# Substitutions in a minibinder against a Mucoromycota acylphosphatase

The target was an acylphosphatase from Mucoromycota: MTRFVSLYYEVFGKVQGVWFRKYTKDKVNELKLVGYVKNTERGTVSGIAQGEREKIEIFKKWLQYEGSPSSRIDKTTLQEEEIEKVEFHGFEIKH

The starting design was a 64-residue minibinder: QDERKIRFMVFRPNGDSGVLDIPADEFRRQLRRAAGGPVTREKYMEFMAEQAAVVEAMIEAAKQ

This is the structural model for those sequences.
Amino acid sequence: MTRFVSLYYEVFGKVQGVWFRKYTKDKVNELKLVGYVKNTERGTVSGIAQGEREKIEIFKKWLQYEGSPSSRIDKTTLQEEEIEKVEFHGFEIKH
Amino acid sequence: QDERKIRFMVFRPNGDSGVLDIPADEFRRQLRRAAGGPVTREKYMEFMAEQAAVVEAMIEAAKQ
């Protein structure tokens, strides 16, 4: 049985109003990850991404060092655990 | 045997980072205690923020 990774993330900085959620969806679809992304009331972007460890590691670096073109990432907080199967059917932007 | 962990990480663009591993059963115990009842999404997110703050304190302590 292959185990997957469930990653909860929150990204701080200039990350709202800069298309961050759209670029997140594009990136995770490239990586074939599932989950969701949303803007929070505290001005951050947060969400869940689930899938293969290798792909999750690529996404973690994107969240730390890249983001959307107009964003500025000041801090990234991550929490991960191994799971036996993914809990989402696709990836959605929550409003 | 299969000792799963919850890993909390904080990364800053200047390269500062920190990691805190919590055994999964301990994480669930702490989360239930912090929630004081049913674990709502709001309580979960508050607890996550608290763990992130612990990691940030570790980062600052390591710079001393």

All structures were computed, and the effects on binding were predicted from them rather than measured. Residues below belong to the binder unless marked as the target's.

The binder's first strand paired with a target strand, with Arg7, Met9 and Phe11 forming backbone hydrogen bonds to target Glu80, Leu78 and Thr76, respectively. Its second helix lay alongside, where Met48 rested on target Tyr8 and Glu56 formed a salt bridge with target Lys75. Ile6, Phe8, Tyr44 and Met48 converged on target Gln79. Each round began from the best design so far, called the parent.

## Round 1: Tyr44Ala

Tyr44Ala was predicted to bind better and became the parent. The second helix gave up its hydrogen bond to target Gln79, and alanine made no steady contact, while Arg4 gained packing against target Glu84. The bulky ring may have cost more in crowding than its bond repaid.

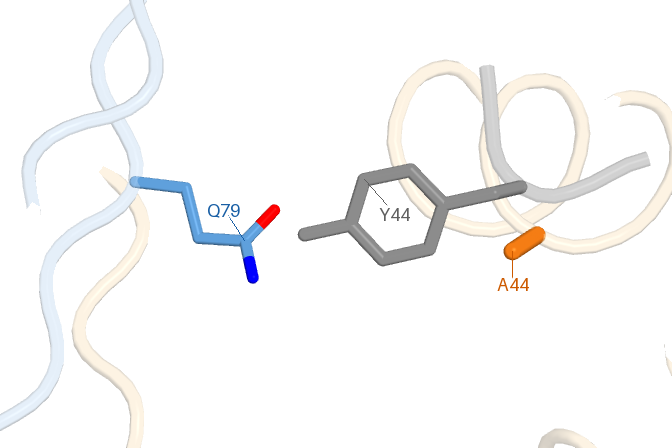
Tyr44Ala beside target Gln79, with the old side chain gray, the new one orange and the target blue. Each close-up shows one of several predicted models, with close polar atoms joined by dashes; a bond that most other predictions lack is treated as absent in the text.

## Round 2: Lys5Arg

Lys5Arg left predicted binding about the same and was not kept. Either side chain at this strand position only grazed the acidic stretch around target Glu80. Arg7 gained a salt bridge to that glutamate but also approached target Arg53 and Lys60, so attraction and repulsion may have cancelled.

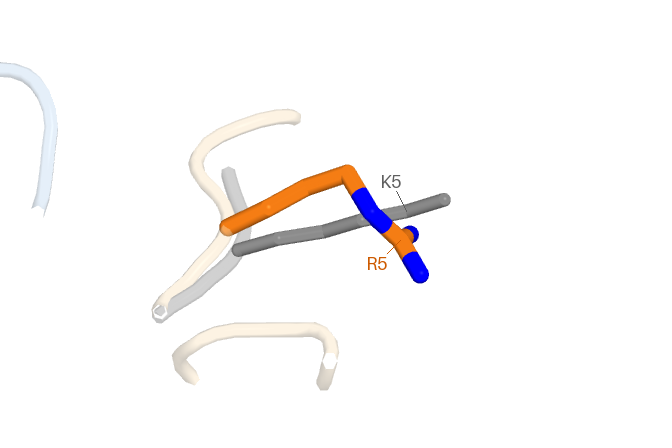
Lys5Arg, with no target residue near enough to draw.

## Round 3: Pro13Ala

With Pro13Ala, the design was predicted to bind better, and it was carried forward. This loop residue still lay against target Asp74 and now also formed a backbone hydrogen bond with it. Alanine has the amide hydrogen that proline lacks, which probably let the strand pairing extend. Arg12 also replaced Glu56 in packing against target Lys75.

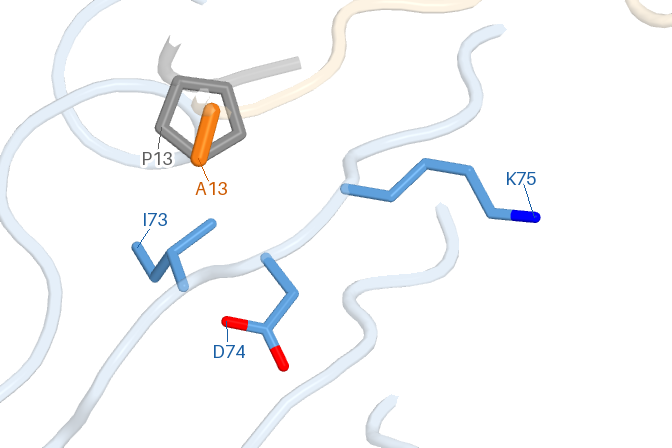
Pro13Ala with target Ile73, Asp74 and Lys75.

## Round 4: Phe11Asp

Phe11Asp was predicted to bind worse, so the parent stood. Aspartate kept the strand's backbone bond and added a hydrogen bond to target Gln64, but lost the ring's contact with target Leu78. Covering that leucine apparently mattered more than the new polar bond.

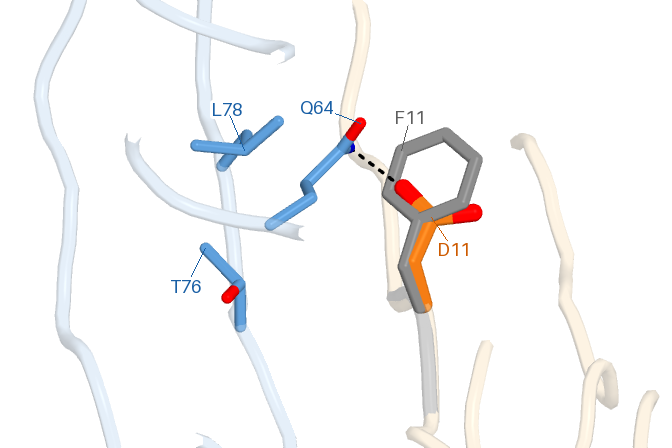
Phe11Asp among target Gln64, Thr76 and Leu78.

## Round 5: Lys5Val

Predicted binding was essentially unchanged by Lys5Val, which was set aside. Valine generally suits strands, but like lysine it only brushed target Glu80 and Glu81.

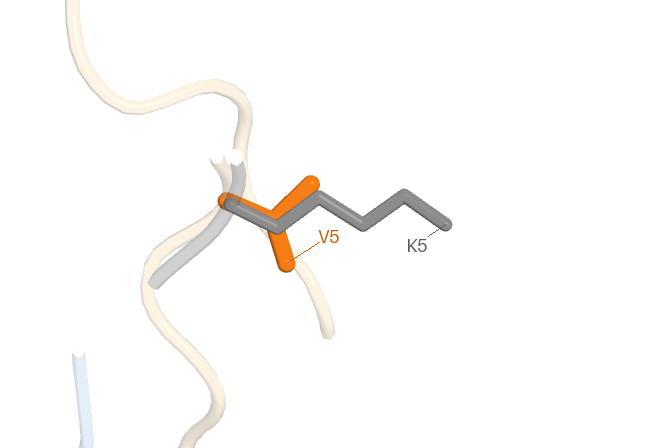
Lys5Val, with no target residue within drawing range.

## Round 6: Phe27Tyr

The Phe27Tyr variant was predicted to bind better and became the parent. Phenylalanine in the first helix had made no steady target contact, whereas tyrosine lay against target Gln79 and hydrogen-bonded to it. Arg41 also settled against target Ile48 and Phe88, and Ala44 against target Tyr8. The gain could have come from local polarity or from this wider adjustment.

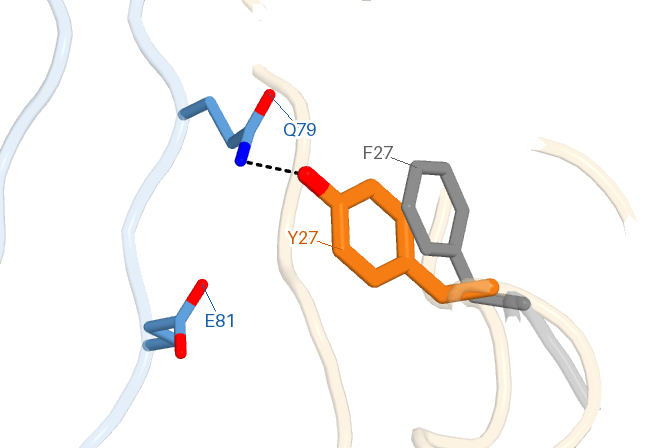
Phe27Tyr near target Gln79 and Glu81.

## Round 7: Arg12Gly

Arg12Gly was predicted to bind far worse and was dropped. The strand lost its packing against target Lys75, and the second helix lost contacts with target Tyr8, Tyr9 and Ile48. Besides removing a side chain, glycine may have loosened the end of the strand.

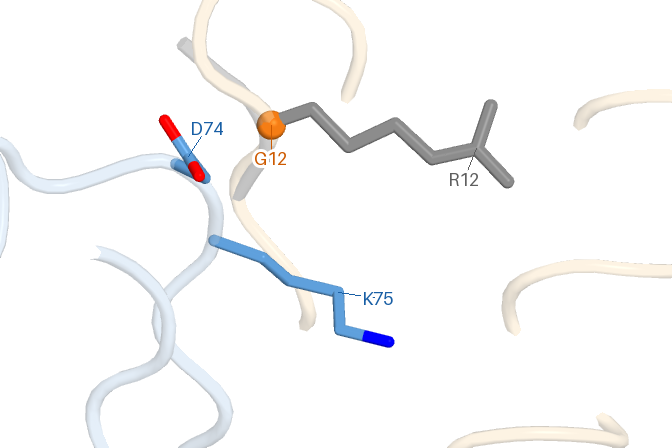
Arg12Gly beside target Asp74 and Lys75.

## Round 8: Glu56Tyr

Far worse binding was also predicted for Glu56Tyr, and the parent stayed. The second helix lost its salt bridge to target Lys75, and tyrosine found no steady partner. Tyr27, Arg41 and Ala44 lost packing too. The charge pair probably helped anchor this helix.

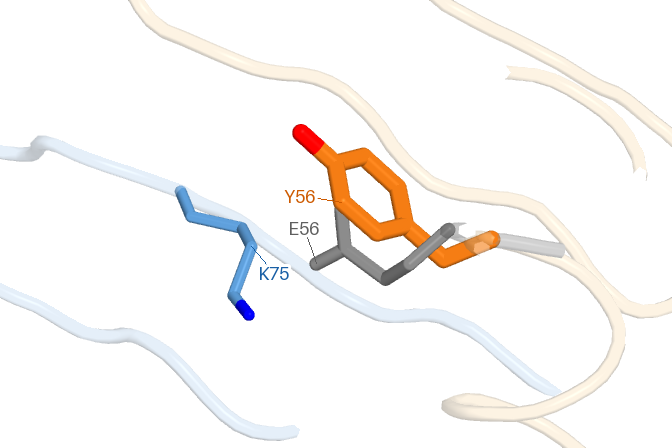
Glu56Tyr with target Lys75.

## Round 9: Tyr27Ser

Tyr27Ser was predicted to bind about as well as the parent, which was retained. Serine lost both the hydrogen bond and the packing with target Gln79, and Arg41 left target Ile48. Those contacts therefore seemed dispensable and did not explain round 6. Serine and tyrosine both carry a hydroxyl, so polarity may have been their shared advantage over phenylalanine.

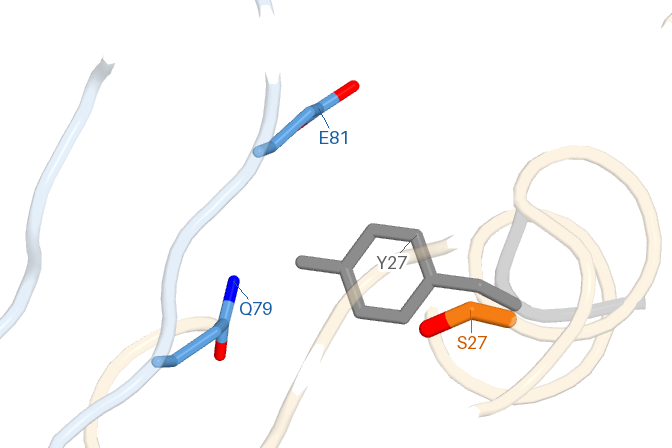
Tyr27Ser near target Gln79 and Glu81.

## Round 10: Ala49Gln

Ala49Gln made little difference to predicted binding and was not adopted. Alanine in the second helix had scarcely reached target Arg42, while glutamine lay against it and formed a hydrogen bond. That bond may only have replaced similar bonds to water.

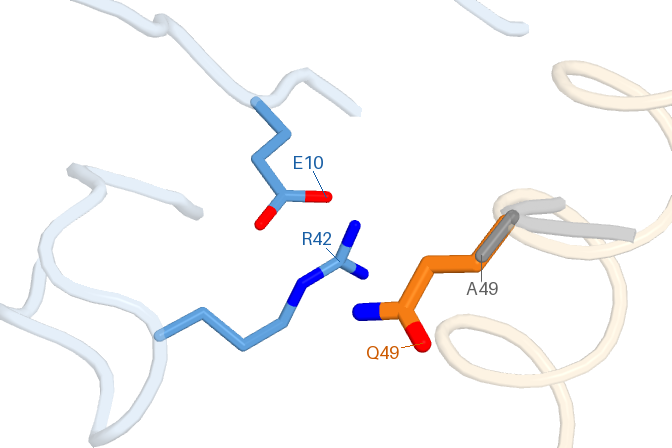
Ala49Gln with target Glu10 and Arg42.

## Round 11: Arg7His/Phe8Val/Tyr27Thr

Arg7His/Phe8Val/Tyr27Thr was predicted to bind far worse and was discarded. On the strand, His7 kept the backbone bond to target Glu80, and Val8 still touched target Gln79. Thr27 lost contact with that glutamine, while Ala44 and Met48 lost target Tyr8 and Tyr9, respectively. Removing both aromatic rings may have undermined the binder's packing, but no single substitution could be blamed.

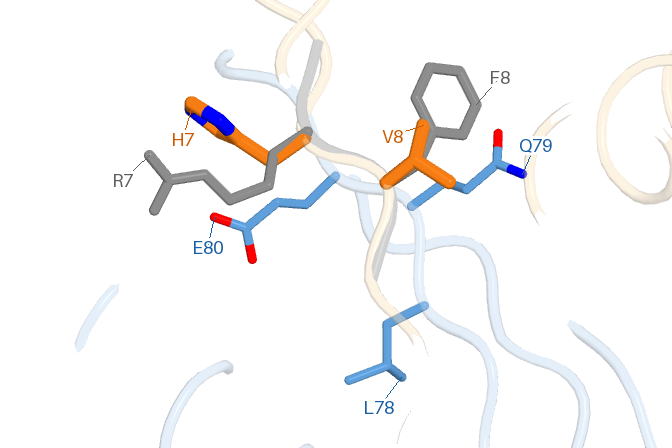
Arg7His/Phe8Val along target Leu78, Gln79 and Glu80.

## Round 12: Arg4Asp/Ile6Thr/Met48His

For Arg4Asp/Ile6Thr/Met48His, predicted binding stayed level, and the parent remained. In the loop, Asp4 turned repulsion from target Arg3 into a salt bridge, but lost the bridge to target Glu84 and approached the like charge of target Glu82. Thr6 hydrogen-bonded to target Glu81, and His48 to target Thr77 and Gln79, while the second helix shed some packing. Gains and losses plausibly balanced.

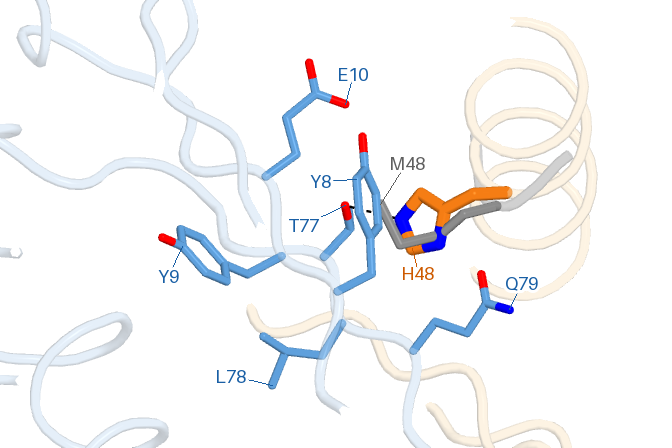
Met48His among target Tyr8 to Glu10 and Thr77 to Gln79.

## Round 13: Arg12Trp

The Arg12Trp design was predicted to bind far worse and was not kept. Tryptophan still lay against target Lys75. Farther away, Met45 and Met48 gained contacts while Tyr27, Arg41 and Ala44 lost some. These shifts did not readily explain so large a drop, though touching the lysine was evidently not enough.

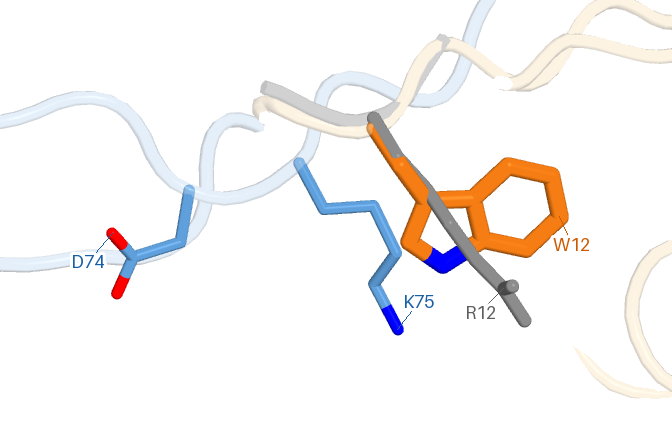
Arg12Trp beside target Asp74 and Lys75.

## Round 14: Ala49Ser

Ala49Ser was predicted to bind much like the parent and did not replace it. Serine turned alanine's glancing contact with target Arg42 into a hydrogen bond. As with glutamine, a neutral partner for that arginine seemed to add little.

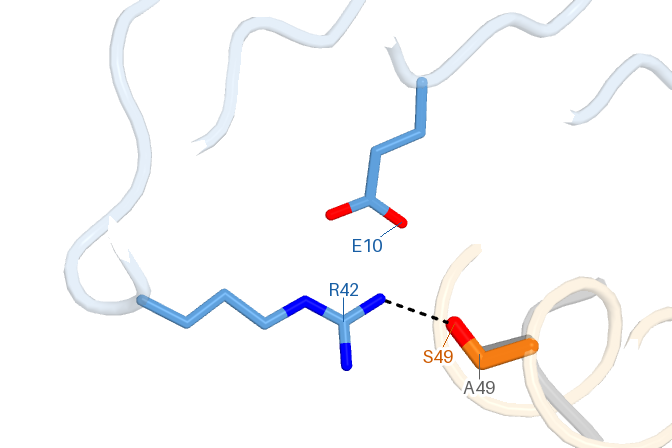
Ala49Ser with target Glu10 and Arg42.

## Round 15: Ile6His

Worse binding was predicted for Ile6His, which was dropped. Histidine hydrogen-bonded to target Gln79 and Glu81 but gave up isoleucine's packing against the glutamine, and Tyr27 lost its hold there too. A beta-branched side chain may have fitted this strand site better, consistent with the threonine tolerated in round 12.

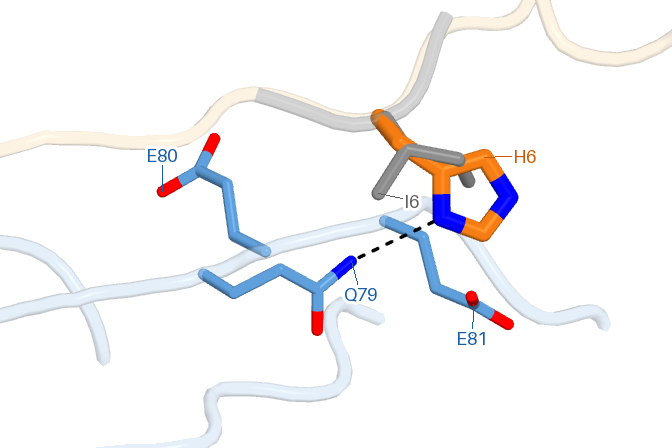
Ile6His along target Gln79, Glu80 and Glu81.

## Round 16: Lys5Val/Met48Phe/Ala49Arg

Lys5Val/Met48Phe/Ala49Arg was predicted to bind better and became the parent. Phe48 kept methionine's contacts and extended them to target Glu10 and Thr77. Arg49 formed a salt bridge with target Glu10, despite lying against the positively charged target Arg42. Val5 remained peripheral and had been neutral alone, so the helix substitutions probably supplied the gain, though their shares could not be separated.

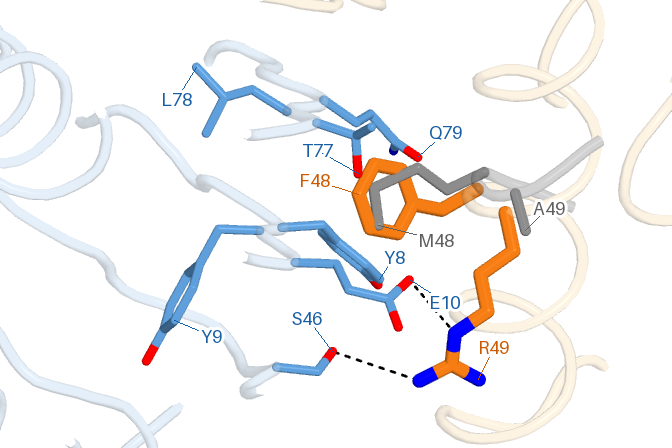
Met48Phe/Ala49Arg facing target Tyr8 to Glu10, Ser46 and Thr77 to Gln79.

## Round 17: Met9Asp

Met9Asp left predicted binding roughly unchanged and was not carried forward. Aspartate lost methionine's packing against target Lys60, Leu78 and Glu80 and put a negative charge near that glutamate. The backbone bond to target Leu78 survived, suggesting that strand pairing mattered more here than the side chain.

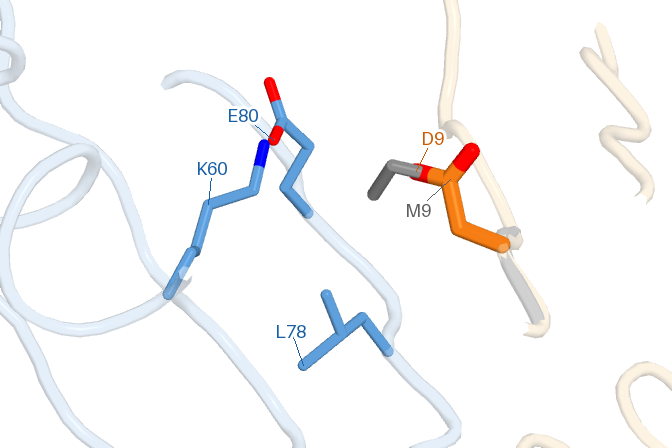
Met9Asp with target Lys60, Leu78 and Glu80.

## Round 18: Met45Phe

Met45Phe was predicted to bind about equally well, so the parent stood. In the second helix, the ring kept methionine's contacts with target Tyr8 and Gly47 and added target Ser46. Arg4 gained a salt bridge to target Glu82, but Phe48 lost target Glu10, perhaps an even trade.

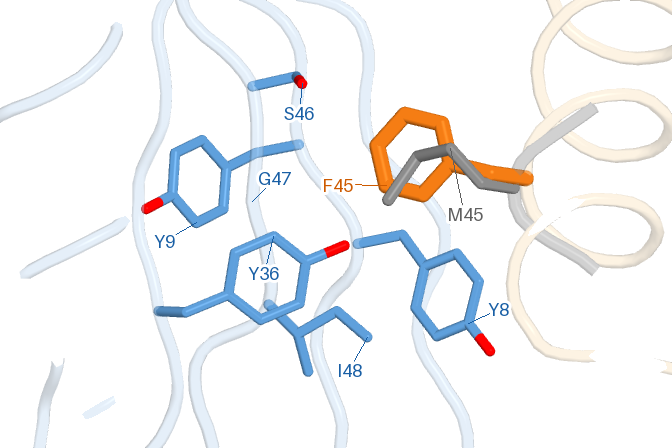
Met45Phe among target Tyr8, Tyr9, Tyr36 and Ser46 to Ile48.

## What the target wants from a binder

The best design came from round 16 and was predicted to bind far better than the start. It carried Lys5Val/Pro13Ala/Phe27Tyr/Tyr44Ala/Met48Phe/Ala49Arg.

Final sequence: QDERVIRFMVFRANGDSGVLDIPADEYRRQLRRAAGGPVTREKAMEFFREQAAVVEAMIEAAKQ

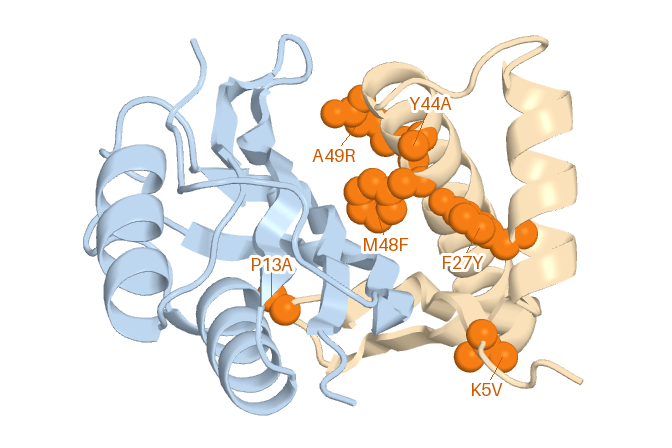
The final complex, with the target pale blue, the binder pale orange and side chains that differ from the start as orange spheres.

The predictions favored a binder strand paired along target Asp74 to Glu80, with alanine rather than proline at position 13. On that strand they preferred a branched residue at 6, hydrophobic Phe11 over target Leu78, and Arg12 beside target Lys75. On the helices they favored a small residue at 44, an acid at 56 to pair with target Lys75, and tyrosine or serine at 27. Phe48 and Arg49 were favored in combination, covering the target's sheet and pairing with its Glu10.

Positions 5, 9 and 45 tolerated the replacements tried. The predictions argued against histidine at 6, aspartate at 11, glycine or tryptophan at 12, tyrosine at 56, and the combination Arg7His/Phe8Val/Tyr27Thr. Extra side-chain hydrogen bonds were an unreliable guide to better predicted binding, especially when they came at the expense of packing.